# Editing a Nanobody Against a DUF1653 Protein

The target is a DUF1653 domain-containing protein from the Microgenomates group.

Target sequence: MAHISREELLERLQAATAVVTVGKYYKHTKSGGRYKVLGLGIDEKAEKVQVQYQEIDHDPPITWHRHFDGEDGWITPTEIDGKPAPRFTFIGDSV

Starting nanobody, numbered sequentially along the chain: EVQLVESGGGLVQPGGSLRLSCAASGSIDIILYSAWYRQAPGKGRELVAGIDLLGNTDYADSVKGRFTISRDNAKNTLYLQMNSLRPEDTAVYYCAFLIFSRATRPAPDYWGQGTLVTVSS

Co-folded model of the target and the binder:
């Protein structure tokens, strides 16, 4: 298994911050679910950026994780009516 | 807004090559995903190749090994190198950009007007 260098992982984290901001709110396109991003980090075994995000409309809230990129990733497009769409959309500083 | 203009289509013999370009103009925030789609007469539009913010690529099975997507971020231009063309590749080819923007609610997807590729003897 080839390992990604620390420098490459940091570059990927930096790229993710352009789109995903800790403390901000996002909507999942297909479900309409709303989430607050709690963190960005690295999934050590997958060597991928991982987004930690928490439900805001449920009590108790579930905290989820997904990779930033790749299969079903944060930036991996979803499909609405046969057209590509962002999987998550920015909805602001508060809800 | 963003305007996408495709070019590079035309008539080519089977086994030939074409290179498509898609130039984006206007005010562009972060491009999350850019892709080529195609639509043959009487068929739905299908994904041909896409490339995301980190450079990950995706290809339809029918074009793997023959087509290569690439981009020039400095020029906001998307390319599709099409080699070993087959009659089945005949279609109108469209480029599409998905933009992330903090300034607007969900940014609209942008599409070009299309460029025709005809592969015929």
């Amino acid at each position: 298994m080839a390992h990604i260098s620390r420098e490459e992982l940091l570059e990927r984290l930096q790229a993710a911050t352009a789109v995903v901001t800790v403390g901000k709110y996002y909507k999942h396109t297909k479900s309409g679910g709303r989430y607050k991003v709690l963190g960005l980090g690295i999934d050590e075994k997958a060597e991928k950026v991982q987004v930690q995000y928490q439900e805001i409309d449920h009590d108790p809230p579930i905290t989820w994780h997904r990779h930033f990129d790749g299969e079903d990733g944060w930036i991996t497009p979803t499909e609405i009516d046969g057209k590509p769409a962002p999987r998550f959309t920015f909805i602001g500083d508060s809800v | 807004e963003v305007q996408l203009v495709e070019s590079g289509g035309g008539l080519v013999q089977p086994g030939g090559s074409l290179r498509l370009s898609c130039a984006a103009s206007g005010s562009i925030d972060i491009i999350l995903y850019s892709a080529w789609y195609r639509q043959a007469p009487g068929k739905g539009r299908e994904l041909v190749a896409g490339i995301d913010l980190l450079g990950n690529t995706d290809y339809a099975d029918s074009v793997k090994g023959r087509f290569t997507i690439s981009r020039d971020n400095a020029k906001n231009t998307l390319y599709l190198q099409m080699n070993s063309l087959r009659p089945e590749d005949t279609a109108v080819y469209y480029c599409a950009f998905l933009i992330f923007s903090r300034a607007t609610r969900p940014a609209p997807d942008y599409w070009g007007q299309g460029t025709l590729v005809t592969v015929s003897s």

All structures and binding effects described here are inferred by computation rather than observed.

## CDR3 and the neighboring loops

Step 1 combines Leu53→Val and Phe100→Tyr, and computed binding is far worse than for the parent, the best design so far. In the parent, CDR2 residue Leu53 rests on target Phe68, and CDR3 residue Phe100 on target Val19 and Phe90. The variant has no reliable pose, so neither the shorter side chain nor the added hydroxyl can be singled out.

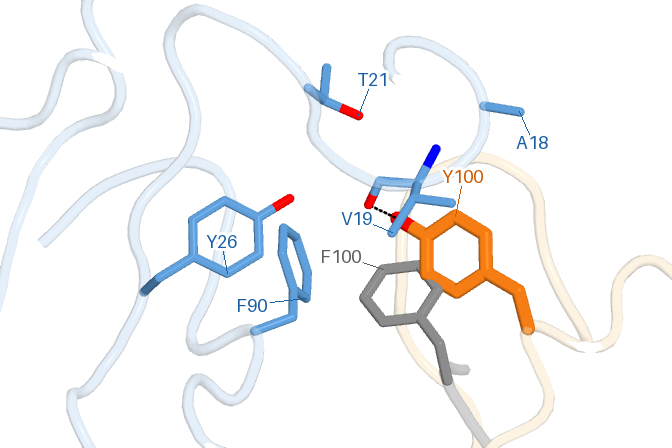
Phe100→Tyr near target Val19 and Phe90, with the old side chain gray, the new one orange and target residues blue. These views use one predicted model apiece and draw its polar contacts as dashes; the discussion ignores those that don't recur across predictions.

In step 2, the model suggests that Phe100→Tyr with Arg102→His impairs recognition. Tyr100 keeps target Val19 and hydrogen-bonds to its backbone, but leaves Phe90. His102 trades arginine's contacts with target Thr21 and Phe90 for a hydrogen bond to the Ala18 backbone. Binder Thr104 picks up Phe90, while Ile30 loses Ala18. New hydrogen bonds evidently need not repay lost contacts.

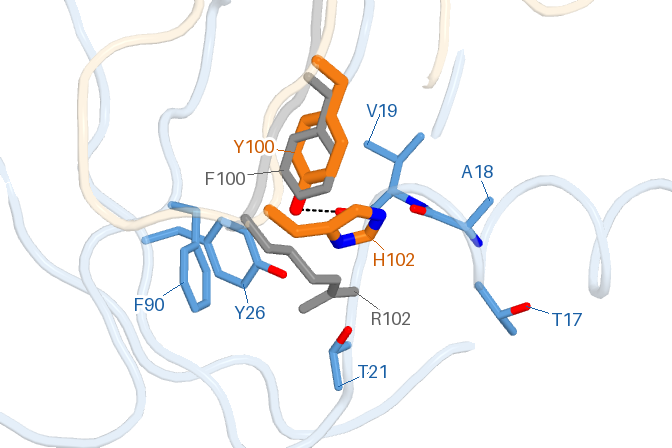
Phe100→Tyr and Arg102→His beside target Ala18, Val19, Thr21 and Phe90.

With Tyr33→Lys and Arg102→His in place in step 3, predicted binding falls sharply, and placement becomes uncertain. CDR1 residue Tyr33 normally lies against target Pro77. Because His102 allowed a pose in step 2, suspicion falls on exchanging that ring for a flexible, charged chain.

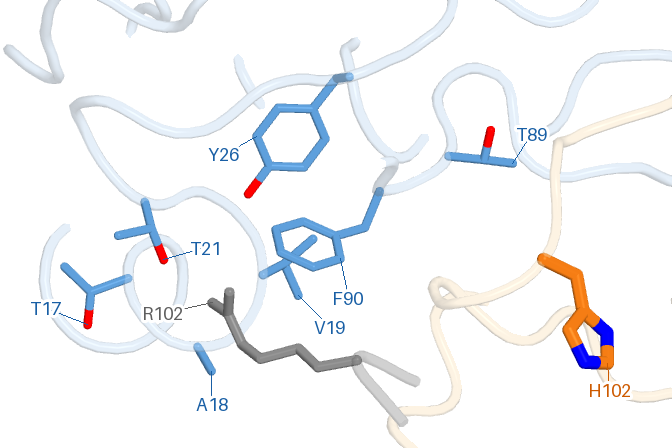
Arg102→His near target Thr21 and Phe90, laid onto the parent's pose.

Step 4, Leu32→Phe with Leu98→Ile, is predicted to bind far more loosely. The parent's Leu32 touches target Val19, and its Leu98 meets Pro84 and Ala85. Both replacements are hydrophobic, yet no dependable complex emerges, which suggests that shape matters at one or both sites.

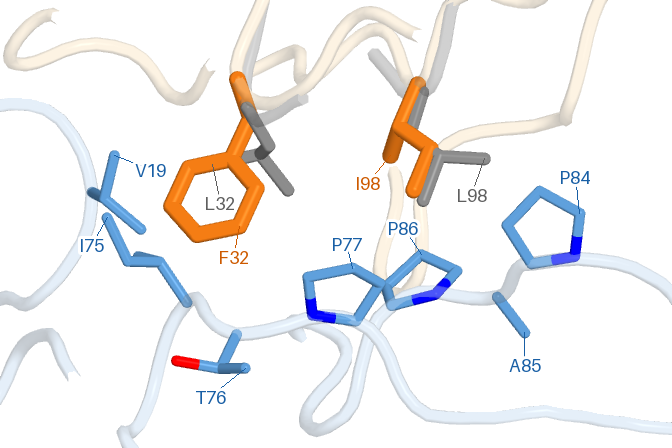
Leu32→Phe and Leu98→Ile near target Val19, Pro84 and Ala85, laid onto the parent's pose.

Step 5 pairs Asp52→Tyr with Phe100→Arg, and the computed result is strongly negative for binding. A bulky ring replaces the small aspartate against target Ile75, and a charge replaces the ring on Val19 and Phe90. Either could be disruptive, but the pose is too uncertain to tell.

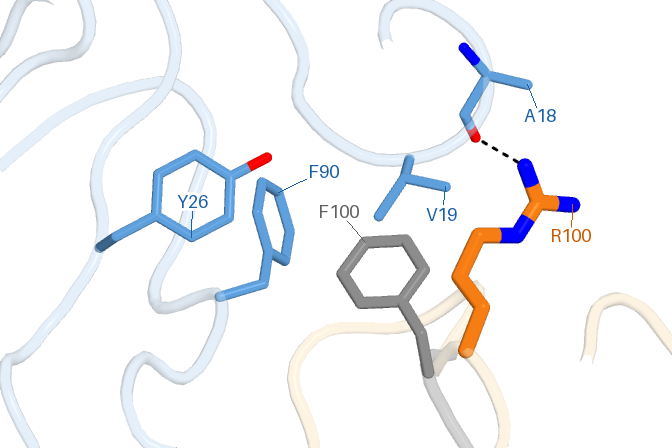
Phe100→Arg near target Val19 and Phe90.

## CDR1 and CDR2 at target Pro77 and Asp69

According to the model, Tyr33→Val with Asn56→Arg greatly impairs recognition in step 6. The edits remove the ring on target Pro77 and the amide that hydrogen-bonds to target Asp69. Arginine could in principle pair with that aspartate, but no trustworthy pose supports the idea.

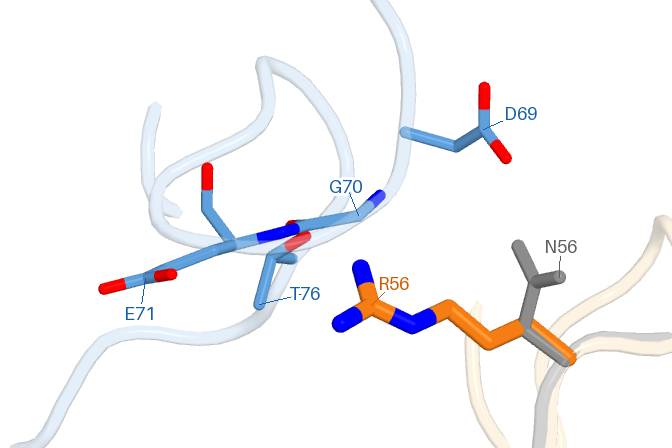
Asn56→Arg near target Asp69 and Glu71, laid onto the parent's pose.

Step 7 introduces Leu54→Met and Asn56→Arg, and expected binding drops steeply. The parent's Leu54 sits against target Phe68 and Asp69. Placement is unresolved even with Tyr33 retained, so the long arginine, the flexible methionine or both may fit this loop poorly.

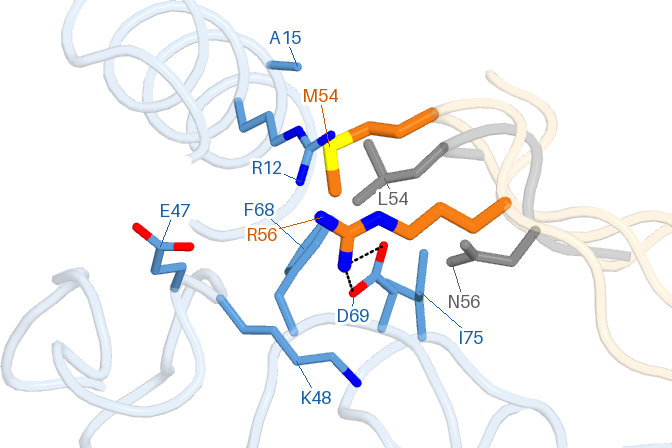
Leu54→Met and Asn56→Arg near target Phe68 and Asp69.

In step 8, Tyr33→Trp with Asn56→Pro is probably looser than the parent in the model. Trp33 keeps target Pro77 and reaches Pro84. Pro56 touches target Asp69 and Gly70 but cannot donate asparagine's hydrogen bond. Binder Asp52 shifts from Ile75 toward Asp69, Gly70 and Thr76, while binder Phe100 and Arg102 both leave Phe90. These losses may outweigh the larger ring's reach.

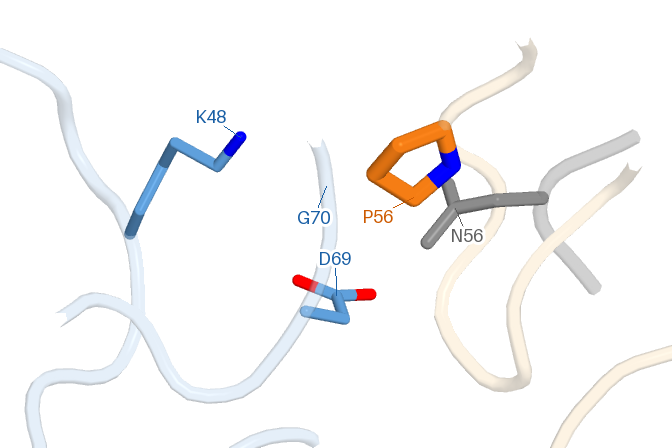
Asn56→Pro beside target Asp69 and Gly70.

Step 9, Tyr33→Ile with Leu54→Met, computes as far worse for binding. Nonpolar side chains remain available for target Pro77 and Phe68, but the model cannot settle on an arrangement. Both edits alter shape, so hydrophobicity alone seems insufficient.

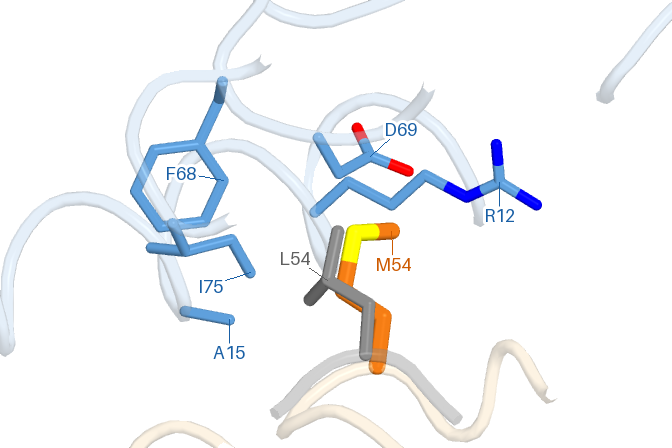
Leu54→Met near target Phe68 and Asp69, laid onto the parent's pose.

## Side chains facing target Val19 and Pro84

In step 10, Leu98→Gln with Phe100→Tyr is predicted to damage recognition severely, leaving no credible pose. Tyr100 was compatible with a pose in step 2, so the likelier problem is a polar amide replacing leucine against target Pro84 and Ala85.

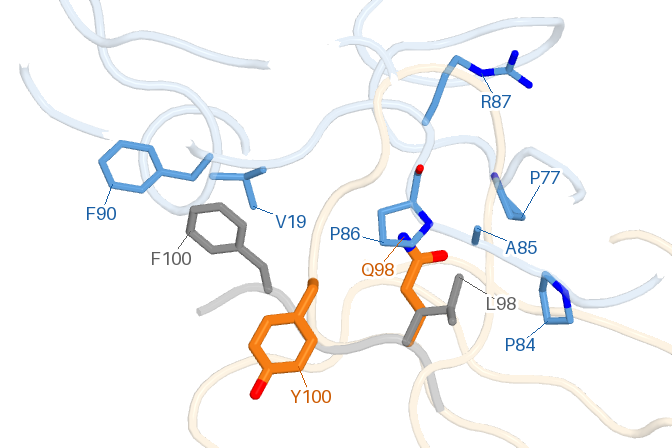
Leu98→Gln and Phe100→Tyr near target Val19, Pro84 and Ala85, laid onto the parent's pose.

With Leu32→Val and Leu54→Val in step 11, modelled binding falls a long way. Val54 preserves the contacts with target Phe68 and Asp69, but Val32 only grazes Val19 and Ile75, and binder Arg102 loses Phe90. Valine is one carbon shorter than leucine and may leave position 32 underfilled.

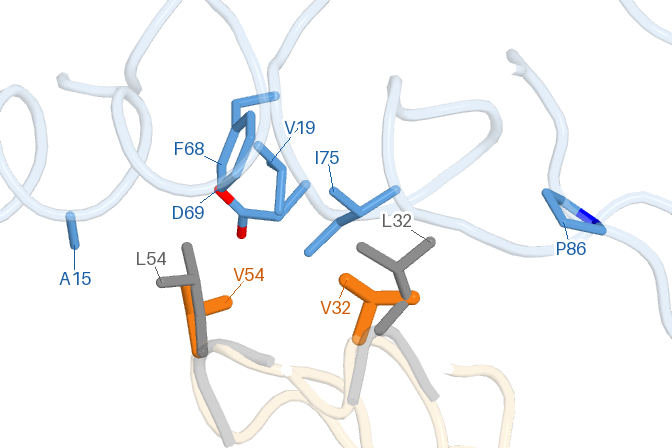
Leu32→Val and Leu54→Val near target Val19, Ile75, Phe68 and Asp69.

Step 12 joins Leu32→Val to Asn56→Arg and is expected to bind much more weakly. The edits disturb the parent's contacts with target Val19 and Asp69 together, and no convincing complex forms. Each has already appeared in a poorly predicted pair, so their shares remain unknown.

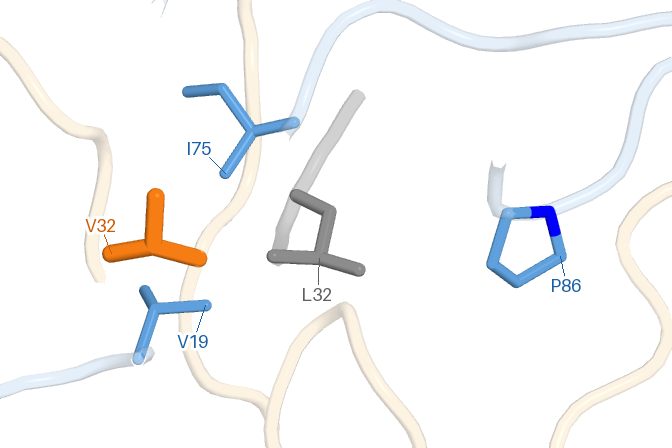
Leu32→Val near target Val19 and Ile75.

For step 13, Leu98→Tyr with Phe100→Tyr, the calculation is heavily negative for binding. The geometry is uncertain, but a ring may be too large for leucine's place against target Pro84 and Ala85. The hydroxyl at binder position 100 may add to the cost.

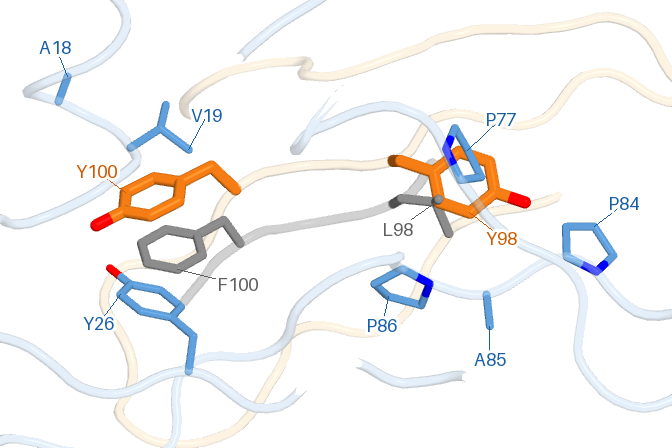
Leu98→Tyr and Phe100→Tyr near target Val19, Pro84 and Ala85.

The model finds recognition much impaired by Leu32→Pro with Tyr33→Phe in step 14, and gives no secure placement. Phenylalanine retains a ring for target Pro77. Proline is the more drastic edit, since it constrains the CDR1 backbone and removes leucine's reach toward target Val19.

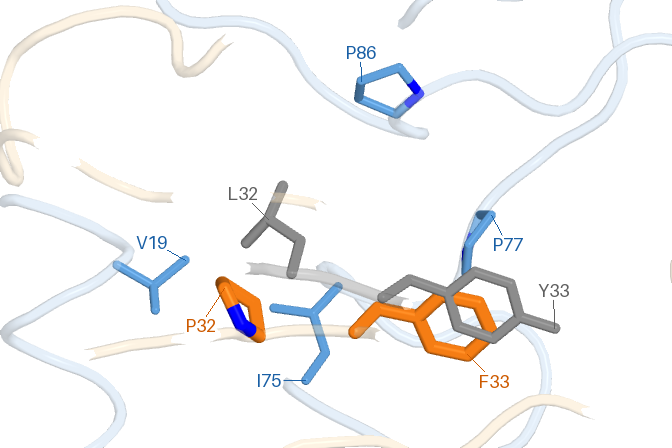
Leu32→Pro and Tyr33→Phe near target Val19 and Pro77.

## The later residues of CDR3

With Arg102→Met and Asp109→Phe in step 15, predicted binding rises. Asp109 only brushed target Lys83 and Pro84, whereas Phe109 lies against Pro77, Pro84, Ala85 and Pro86, a nonpolar surface well suited to an aromatic ring. Met102 gives up the hydrogen bond to target Thr21 and scarcely reaches Phe90.

Elsewhere, binder Leu32 gains target Ile75, Leu54 gains Arg12, and Asp52 hydrogen-bonds to the Gly70 backbone. Binder Leu98 loses Pro84 and Ala85, and Phe100 loses Phe90. The new ring is a plausible source of the gain, though neither edit is tested alone. Both carry forward into the new parent.

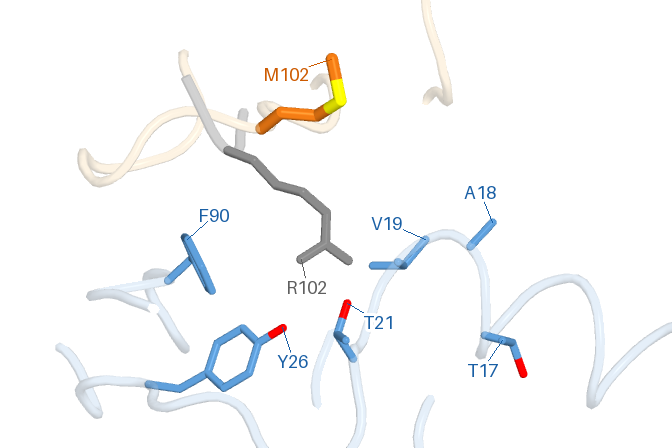
Arg102→Met near target Thr21 and Phe90.

Step 16, Asn56→Ser with Pro106→His, is predicted to bind far more tightly than this parent. The smaller Ser56 keeps the hydrogen bond to target Asp69 but no longer touches Gly70. His106 abandons proline's contacts with target Pro86 and Thr89 and only skims Phe90. Binder Arg105 gains a hydrogen bond to target Thr21, and Asp52 moves from Ile75 to Asp69.

The edited residues' own contacts do not explain so large a gain. Removing proline may let CDR3 position Arg105 better. Both edits join the parent.

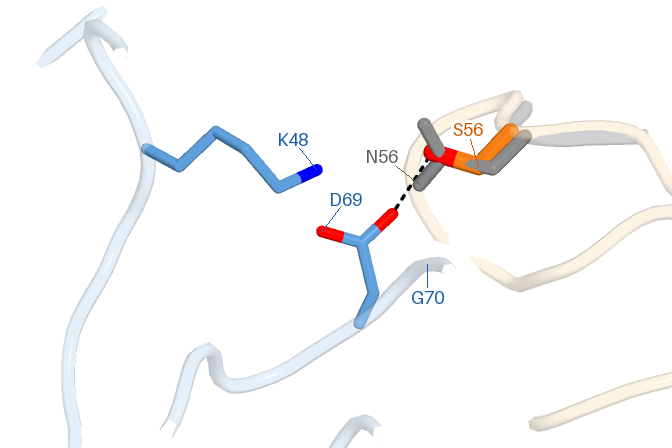
Asn56→Ser beside target Asp69 and Gly70.

## CDR2 around target Phe68 and Asp69

Step 17 makes Asp52→Thr and Phe109→Leu, and computed binding is worse than the parent's. Thr52 replaces a close approach of like charges with a hydrogen bond to target Asp69, but loses the bond to the Gly70 backbone. Leu109 retains Pro84 while losing Pro77 and Ala85. Reduced coverage there may outweigh any electrostatic relief.

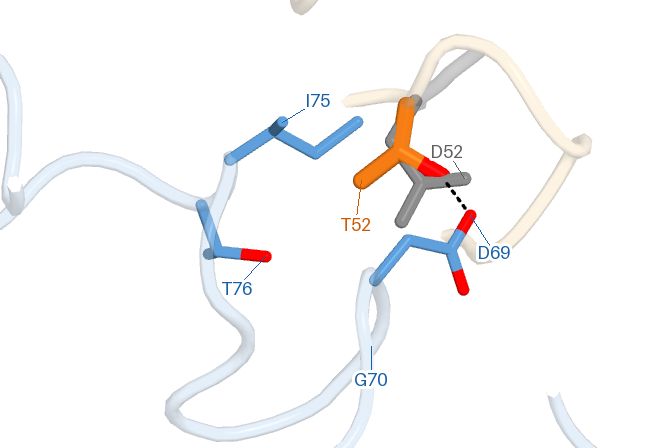
Asp52→Thr beside target Asp69 and Gly70.

In step 18, Tyr33→Lys with Leu54→Ile probably cripples recognition, according to the model. The ring on target Pro77 goes, and the side chain against Arg12, Phe68 and Asp69 changes its branching. As with Lys33 in step 3, no reliable pose results.

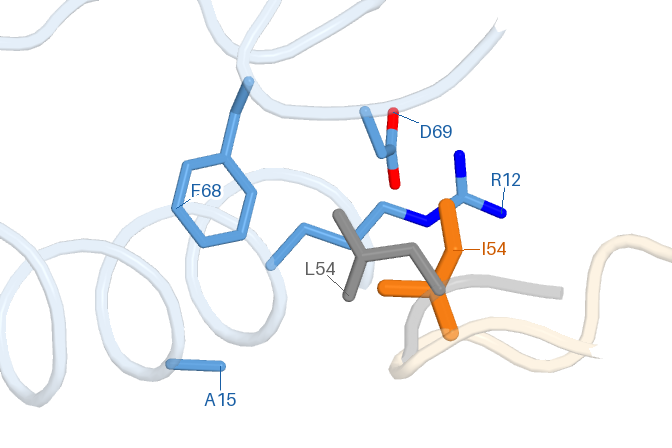
Leu54→Ile near target Arg12, Phe68 and Asp69.

With Leu54→Tyr and Asp58→Lys in step 19, expected binding declines. Tyr54 keeps leucine's partners, adds target Val49 and hydrogen-bonds to the Arg12 backbone. Lys58 forms a salt bridge with target Glu71, where aspartate had no steady contact. However, binder Leu53 loses Phe68 and Ser56 loses its bond to Asp69, suggesting that the additions displace useful neighbors.

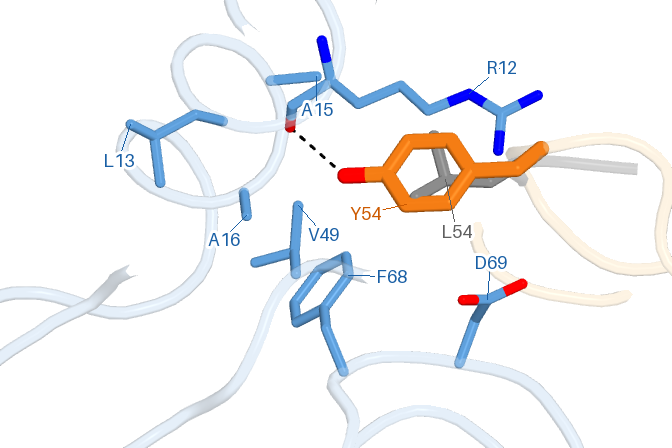
Leu54→Tyr near target Arg12, Val49, Phe68 and Asp69.

## The resulting design

The best design comes from step 16 and carries Asn56→Ser, Arg102→Met, Pro106→His and Asp109→Phe. It is predicted to bind far better than the starting nanobody, with a confidently modelled interface.

Final sequence: EVQLVESGGGLVQPGGSLRLSCAASGSIDIILYSAWYRQAPGKGRELVAGIDLLGSTDYADSVKGRFTISRDNAKNTLYLQMNSLRPEDTAVYYCAFLIFSMATRHAPFYWGQGTLVTVSS

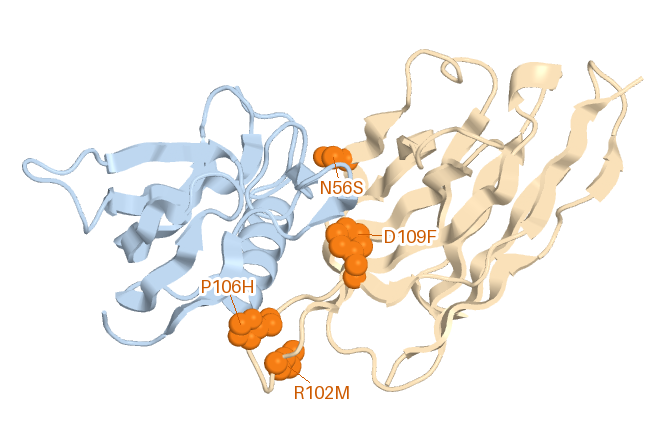
The final complex, with the target pale blue, the binder pale orange and the side chains that differ from the start as orange spheres.

## What the target wants

The predictions favor broad nonpolar coverage of target Pro77, Pro84 and Ala85. Binder Phe109 spans that patch, with Tyr33 on Pro77 and framework residues Tyr37 and Trp111 on Pro84. Target Val19 takes hydrophobic partners in binder Ile30, Leu32 and Phe100. Nearby, binder Arg105 hydrogen-bonds to target Thr21 and the Ala18 and Val19 backbone while resting on Phe90.

In CDR2, they favor leucines at 53 and 54 against target Phe68, a small hydrogen-bond donor at 56 for Asp69, and Asp52 reaching the Gly70 backbone.

Because every edit came in a pair, the cautions are inferences. The predictions disfavor replacing binder Leu32, Tyr33, Leu54, Leu98 or Phe100, even with similar residues, as well as arginine or proline at 56 and a smaller side chain at 109. They also warn against adding polar contacts at the expense of existing packing.